Engineer: The target is a thioredoxin domain-containing protein from Chitinophagaceae, possibly just one domain of it.

Target sequence: MGCNDHLAKLKTGKEGQVLPRVNLLLMDSTTQINTSNIPIGKPIVIFLFSPYCPYCQAQTREIIDKQAELSEIRFYMVSAFPISTLKEYYKMFNLEKYPNITVAQDKQGFFRTYLNPPGFPYQAIYGRDKKLLYAFLGIVKLDNIKDFISQ

Starting binder: DIQGPLSFPIKHGDYKYGVRAEPESPNKLVLVFSRIPKDTLDYKKAKYYKVVLPLKKAKTKKEYKKQVKELAKKAVKIIEKKEQ

Folding the sequences together gives this model.
């Protein structure tokens, strides 16, 4: 199993559960946010990634290239990798300019333990009520993300 | 499972590589690379490569990871020759 072009819908055992409370470090290296403070009302995609994975880079490109269609989705790009490496990735894709994209370090690896992804890229899609709808391994096309959140 | 997907960096000359490695079969490793000039923070200058190399069965995760990193360095040399 791995990072490829085929979409793999996963059973996490967490479906229907509210987005867990997690402290995350933002790309300024000083600001922390807690996922409990993310408002209800918009879908949330937790995108678990490795900055070294070319498939994660491709997924990031898909998200930013189609950003006009995605403005109502809150993307949280989360990684346990060192903050300096994440900052390089953040700058490489100019992610600061997208207000619905947050890049953050999960230093403790909470999401890795909680969701137990078999690899990256990994998308956990939460509904407008912050309850888990779907999780996917691999690159997810924007039309598929939009379809999943409309259900 | 011993033979899971791996990702890691390789620095070579003026370039940095992002590497994703995963077995396609028990004896075949697929490696995908991003290659970007080390002083550039612009994803549009990245080039991407795929290399497939023979994979030998490993007894431990440590042995698997060591083999994969060695194969990735071999693949980088192949890529660099094509770029010359």
């Amino acid at each position: 199993m791995g990072c490829n072009d085929h979409l793999a819908k996963l059973k996490t055992g967490k479906e229907g559960q509210v987005l867990p409370r997690v402290n995350l470090l933002l790309m300024d290296s000083t600001t922390q946010i807690n996922t409990s403070n993310i408002p209800i009302g918009k879908p949330i995609v937790i995108f678990l990634f490795s900055p070294y994975c070319p498939y994660c880079q491709a997924q990031t490109r898909e998200i930013i290239d189609k950003q006009a269609e995605l403005s109502e989705i809150r993307f949280y790009m989360v990684s346990a990798f060192p903050i300096s490496t994440l900052k390089e990735y953040y700058k490489m894709f100019n992610l600061e300019k997208y207000p619905n994209i947050t890049v953050a370090q999960d230093k403790q690896g909470f999401f890795r333990t909680y969701l137990n992804p078999p690899g990256f890229p990994y998308q956990a899609i939460y509904g407008r009520d912050k309850k888990l709808l779907y999780a996917f391994l691999g690159i997810v096309k924007l039309d598929n993300i939009k379809d999943f959140i409309s259900q | 499972d011993i033979q899971g997907p791996l990702s890691f960096p390789i620095k070579h000359g003026d370039y940095k590589y992002g590497v994703r490695a995963e077995p396609e079969s028990p004896n075949k490793l697929v490696l995908v690379f991003s290659r970007i000039p080390k002083d550039t923070l612009d994803y549009k200058k990245a080039k991407y490569y795929k290399v497939v190399l023979p994979l030998k069965k490993a007894k431990t995760k440590k042995e698997y990871k060591k083999q994969v990193k060695e194969l990735a360095k071999k693949a980088v040399k192949i890529i660099e020759k094509k770029e010359q």

Analyst: All structures and changes in binding discussed here are computed predictions rather than measurements.

Engineer: The first variant is G18R/E22R, in the binder's second strand. G18 grazes the target's Y52 and P54, and E22 its G2 and C3. What happens?

Analyst: The predicted effect is strongly negative, and no reliable binding pose emerges. A bulky arginine may not fit where glycine sat, but either substitution could be responsible.

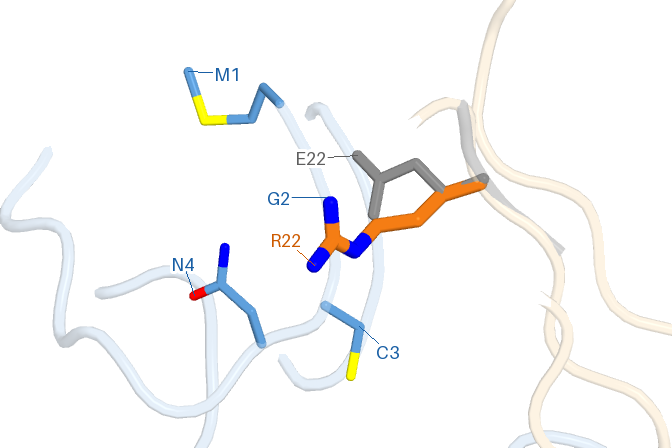
E22R, overlaid on the earlier pose near target M1, G2, C3 and N4, with the old side chain gray, the new one orange and target residues blue. Each close-up shows one of several predicted models, with close polar atoms joined by dashes; some don't hold up in repeat predictions, and the text doesn't count them.

Engineer: What about Y48F? This fourth-strand tyrosine rests on target P54 and hydrogen-bonds to Q57.

Analyst: Predicted affinity is lower. The ring stays on P54, but removing the hydroxyl costs the bond to Q57, which probably matters in this setting.

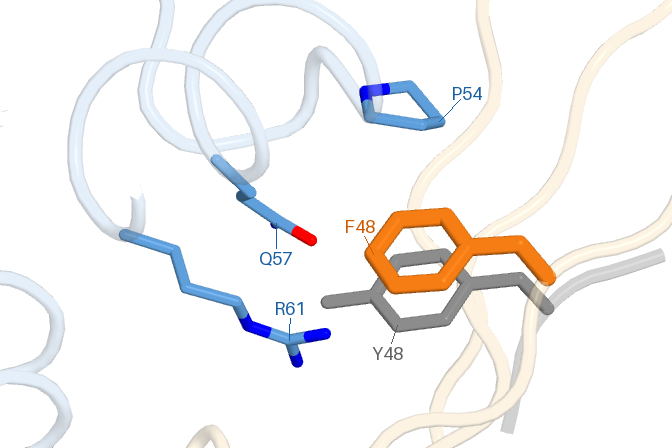
Y48F beside target P54, Q57 and R61.

Engineer: And P9L/G18V? First-strand P9 lies against target Y52, which G18 also brushes.

Analyst: The pair is computed to be highly unfavorable, leaving no dependable pose. Both residues grow, so crowding near Y52 is plausible, though their effects can't be separated.

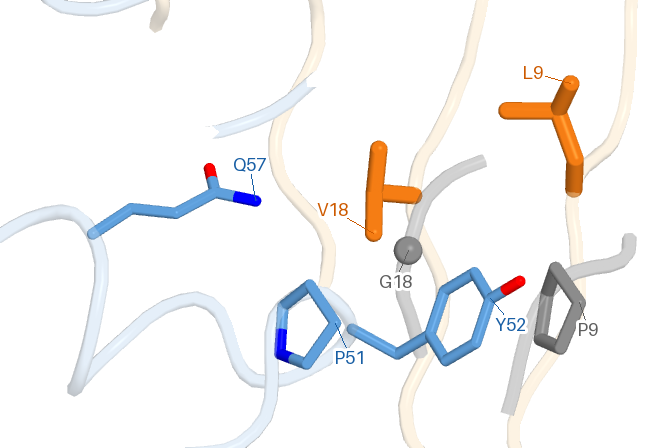
P9L/G18V near target P51, Y52 and Q57.

Engineer: A46L changes a loop alanine with no consistent target contact. How does it fare?

Analyst: It is predicted to boost binding and becomes the running best. The leucine reaches target M92 as binder I36 loses that contact, and binder S34 settles against target P54. The longer nonpolar side chain probably covers the methionine better.

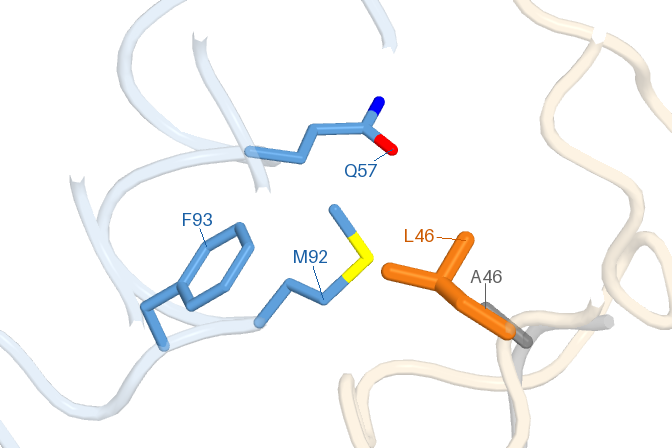
A46L with target Q57, M92 and F93.

Engineer: Building on that, what does S34V do? The third-strand serine touches target P54 and hydrogen-bonds to Q57.

Analyst: Predicted affinity is much lower. Valine touches both residues but cannot hydrogen-bond through its side chain, suggesting that Q57's amide needs a polar partner here.

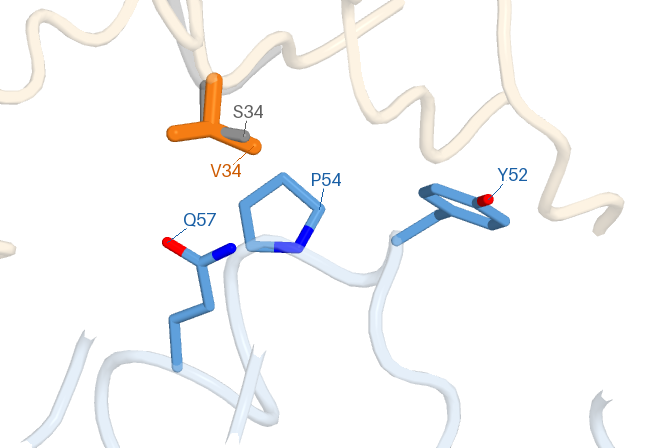
S34V among target Y52, P54 and Q57.

Engineer: How about F8M, in the first strand, where the phenylalanine only skims target Y52?

Analyst: The predicted effect is neutral, so F8 stays. Methionine makes the same glancing contact, and neither seems to contribute much.

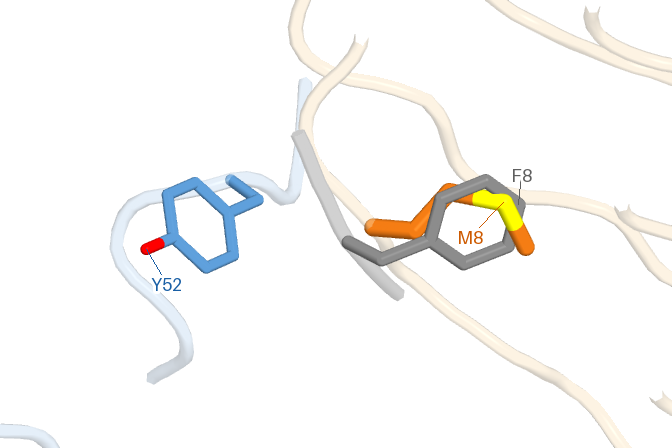
F8M next to target Y52.

Engineer: Take R20L/Y43L. Second-strand R20 lies on target C53 and Y55. Loop residue Y43 packs against target R61, I64, M92 and F93, with a backbone hydrogen bond to M92.

Analyst: This is predicted to diminish binding sharply. L20 keeps only Y55, while L43 keeps F93 and makes a backbone hydrogen bond with R61. Binder Y48 also loses its bond to target Q57. The thinner packing is a likely cause, but neither substitution is isolated.

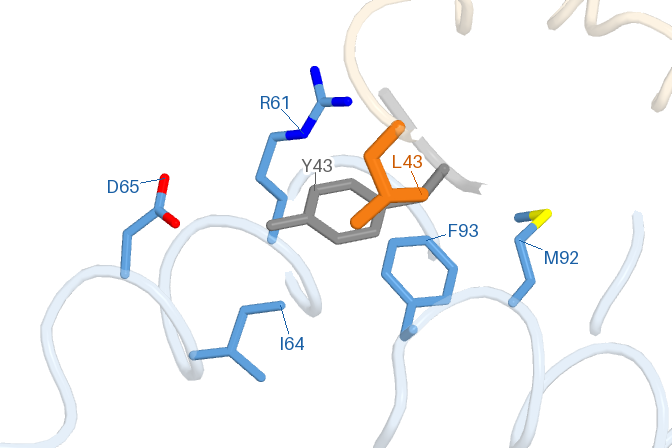
Y43L facing target R61, I64, D65, M92 and F93.

Engineer: Binder K50, in the fourth strand, has no lasting target contact. What comes of K50V?

Analyst: It is computed to be unfavorable. Valine makes no steady contact either, yet binder S7, K16 and Y48 lose their polar links to target S50, E88 and Q57, respectively. The effect looks indirect, perhaps a shift in the sheet.

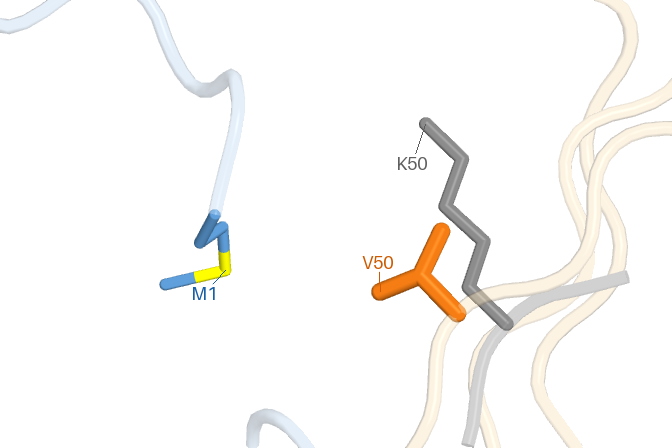
K50V with target M1.

Engineer: And F33Y/I36E, in the third strand? F33 just brushes target P54, and I36 now only grazes M92.

Analyst: The predicted effect is negative. Both contacts stay faint, so they don't explain the result.

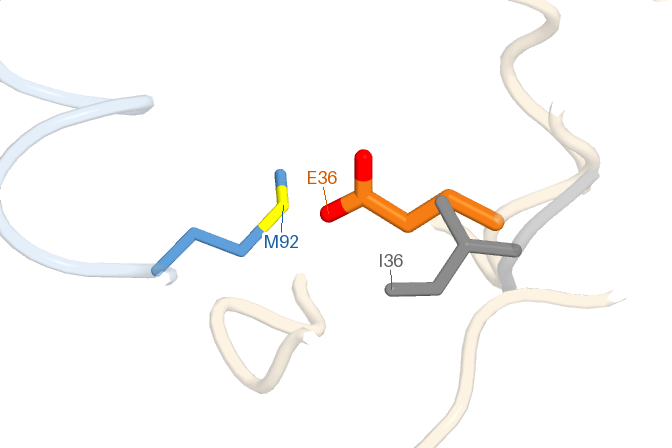
I36E near target M92.

Engineer: What if P9H alone replaces the proline against target Y52?

Analyst: Predicted affinity falls steeply. Histidine still meets Y52, but binder Y48 loses its bond to target Q57. Proline's compact ring and constrained backbone may help seat the sheet.

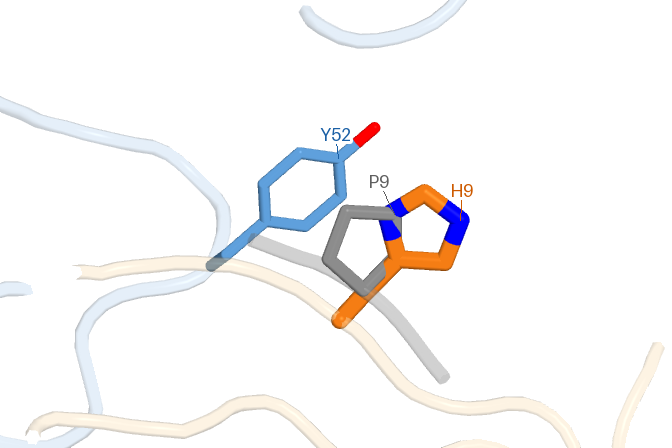
P9H against target Y52.

Engineer: Consider V32A/Y48F. Third-strand V32 contacts target P54 and Y55, while Y48 has its P54 contact and Q57 bond.

Analyst: The predicted effect is positive, making this the running best, with A46L retained. A32 keeps only Y55, while F48 spreads across target P54, Q57, A58 and R61. Binder L46 moves from target M92 to F93, and binder I36 regains M92. Y48F alone was unfavorable in the starting design, so the smaller residue at 32 may let the ring settle against the helix, though L46 could also matter.

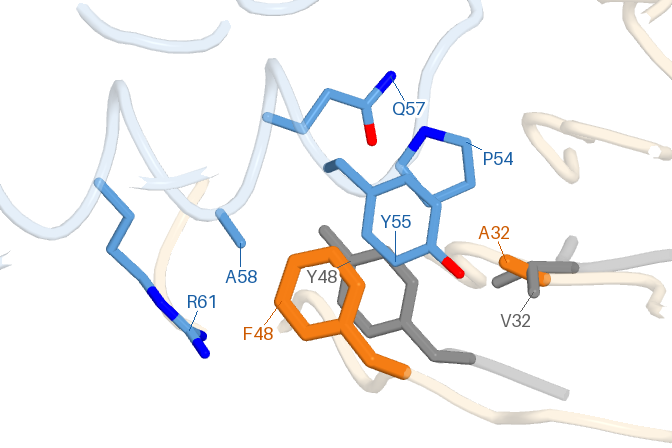
V32A/Y48F with target P54, Y55, Q57, A58 and R61.

Engineer: From there, what about Y43H/F48E? Y43 covers target R61, I64, M92 and F93 and now hydrogen-bonds to D65, while F48 spans P54, Q57, A58 and R61.

Analyst: That is computed to be very unfavorable, with no trustworthy pose. A smaller polar ring and a charged carboxylate probably cover these surfaces poorly, though their shares are unknown.

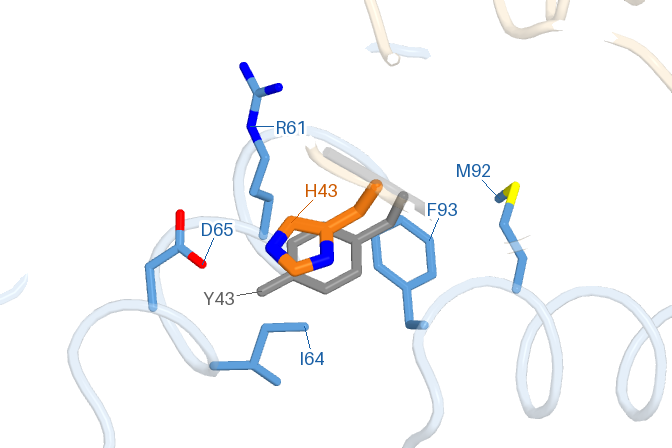
Y43H, overlaid on the earlier pose, with target R61, I64, D65, M92 and F93.

Engineer: P9M/F48L changes the proline on target Y52 and that same phenylalanine on the helix. What follows?

Analyst: It is predicted to diminish binding greatly. M9 still meets Y52, but L48 only skims target P54, A58 and R61, and binder Y43 loses its packing on target M92. Replacing either ring could contribute.

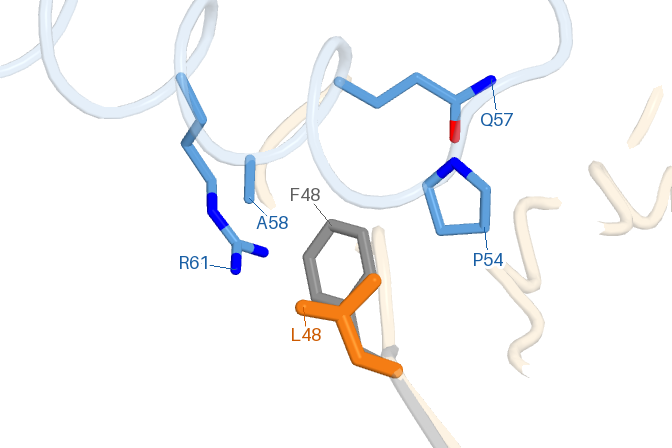
F48L near target P54, Q57, A58 and R61.

Engineer: How does S7T do? This first-strand serine now sits only loosely by target S50, Y52 and C53.

Analyst: Predicted affinity is essentially unchanged, and S7 stays. Threonine hydrogen-bonds to S50 and touches C53, but binder R20 loses a bond to the backbone of target F120. The changes may cancel.

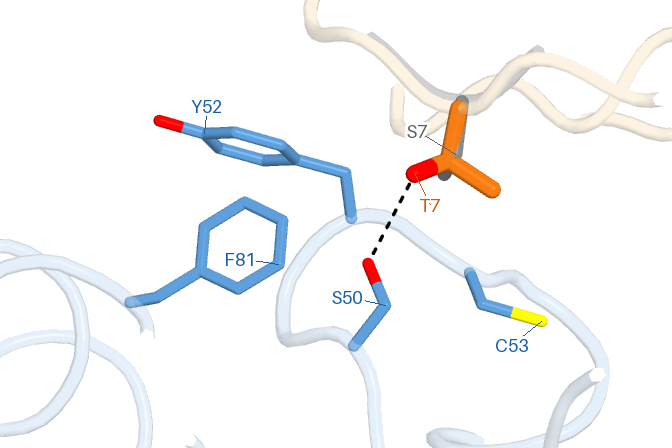
S7T with target S50, Y52, C53 and F81.

Engineer: And S7V/Y43Q, replacing that loosely placed serine and the tyrosine on target R61, I64, D65, M92 and F93?

Analyst: The pair is computed to be about neutral and isn't carried forward. V7 packs against target Y52 and C53. Q43 retains I64, M92 and F93 and hydrogen-bonds to R61 and the M92 backbone. An aromatic ring thus seems dispensable at 43, although V7 could be masking a cost.

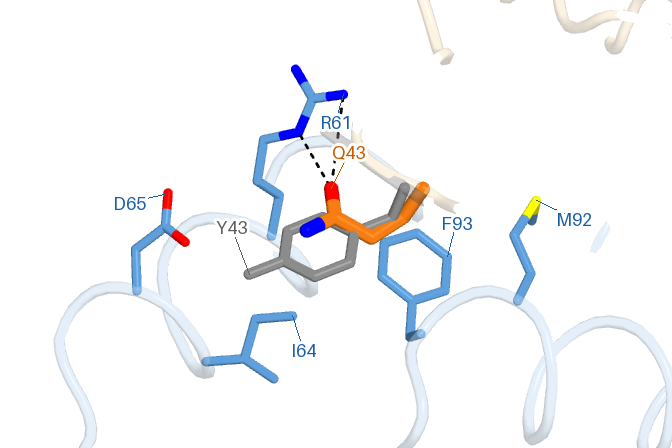
Y43Q among target R61, I64, D65, M92 and F93.

Engineer: What does F48L do by itself, given the ring's contacts with target P54, Q57, A58 and R61?

Analyst: The predicted effect is negative. Leucine holds only P54, while binder Y43 and L46 lose their packing on target M92 and F93, respectively. A broad, flat ring seems to suit this helix better. The drop is smaller than with P9M/F48L, suggesting that P9M carries its own cost.

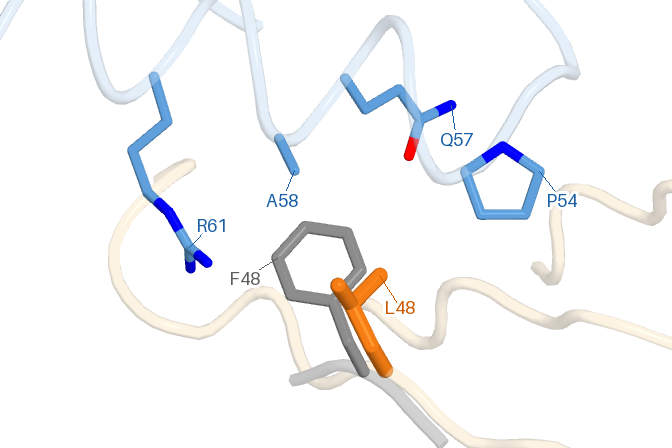
F48L alongside target P54, Q57, A58 and R61.

Engineer: What about S7F/R20F? S7 grazes target S50, Y52 and C53, while R20 rests on Y55 and hydrogen-bonds to the F120 backbone.

Analyst: Predicted affinity is far lower. F7 contacts target S50, C53 and F120, and F20 keeps Y55 without the hydrogen bond. That bond also disappeared in neutral variants, so the added bulk or lost charge may matter more.

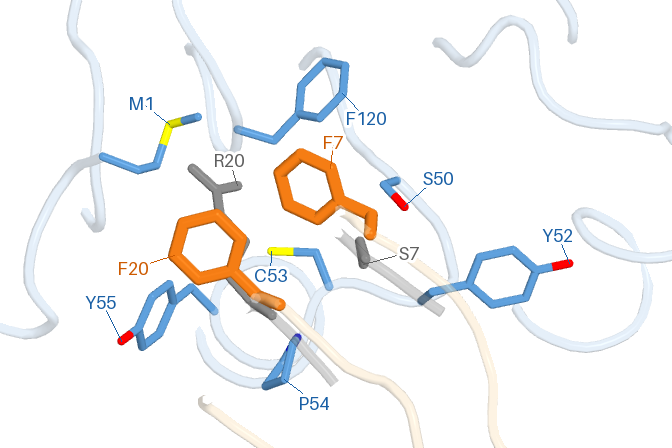
S7F/R20F with target M1, S50, Y52, C53, P54, Y55 and F120.

Engineer: Which design is best overall?

Analyst: It is V32A/A46L/Y48F, with a confidently modelled interface and much higher predicted affinity than the start.

Final binder: DIQGPLSFPIKHGDYKYGVRAEPESPNKLVLAFSRIPKDTLDYKKLKFYKVVLPLKKAKTKKEYKKQVKELAKKAVKIIEKKEQ

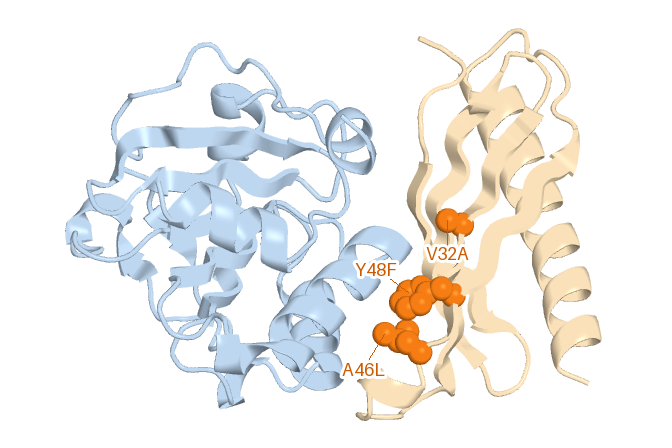
The final complex, with the target pale blue, the binder pale orange and the side chains that differ from the start as orange spheres.

Engineer: So what does this target want from a binder?

Analyst: The predictions favor a closely fitted sheet over the target's Y52 to Q57 stretch. Binder P9 rests on target Y52, and binder V19 pairs with that tyrosine's backbone. Binder R20 and a small A32 meet target Y55, while the hydroxyl of binder S34 bonds to target Q57.

Along the target's helices, they favor phenylalanine at binder position 48 when accompanied by A32 and L46, with that leucine reaching target F93. Position 43 appears to need a side chain that covers target I64, M92 and F93 and also hydrogen-bonds, as tyrosine does and glutamine can alongside V7.

They disfavor replacing binder P9, putting valine at 34 or 50, and trading the ring at 48 for leucine. Enlarging binder G18 or making R20 hydrophobic also looks risky, though those substitutions appear only in pairs.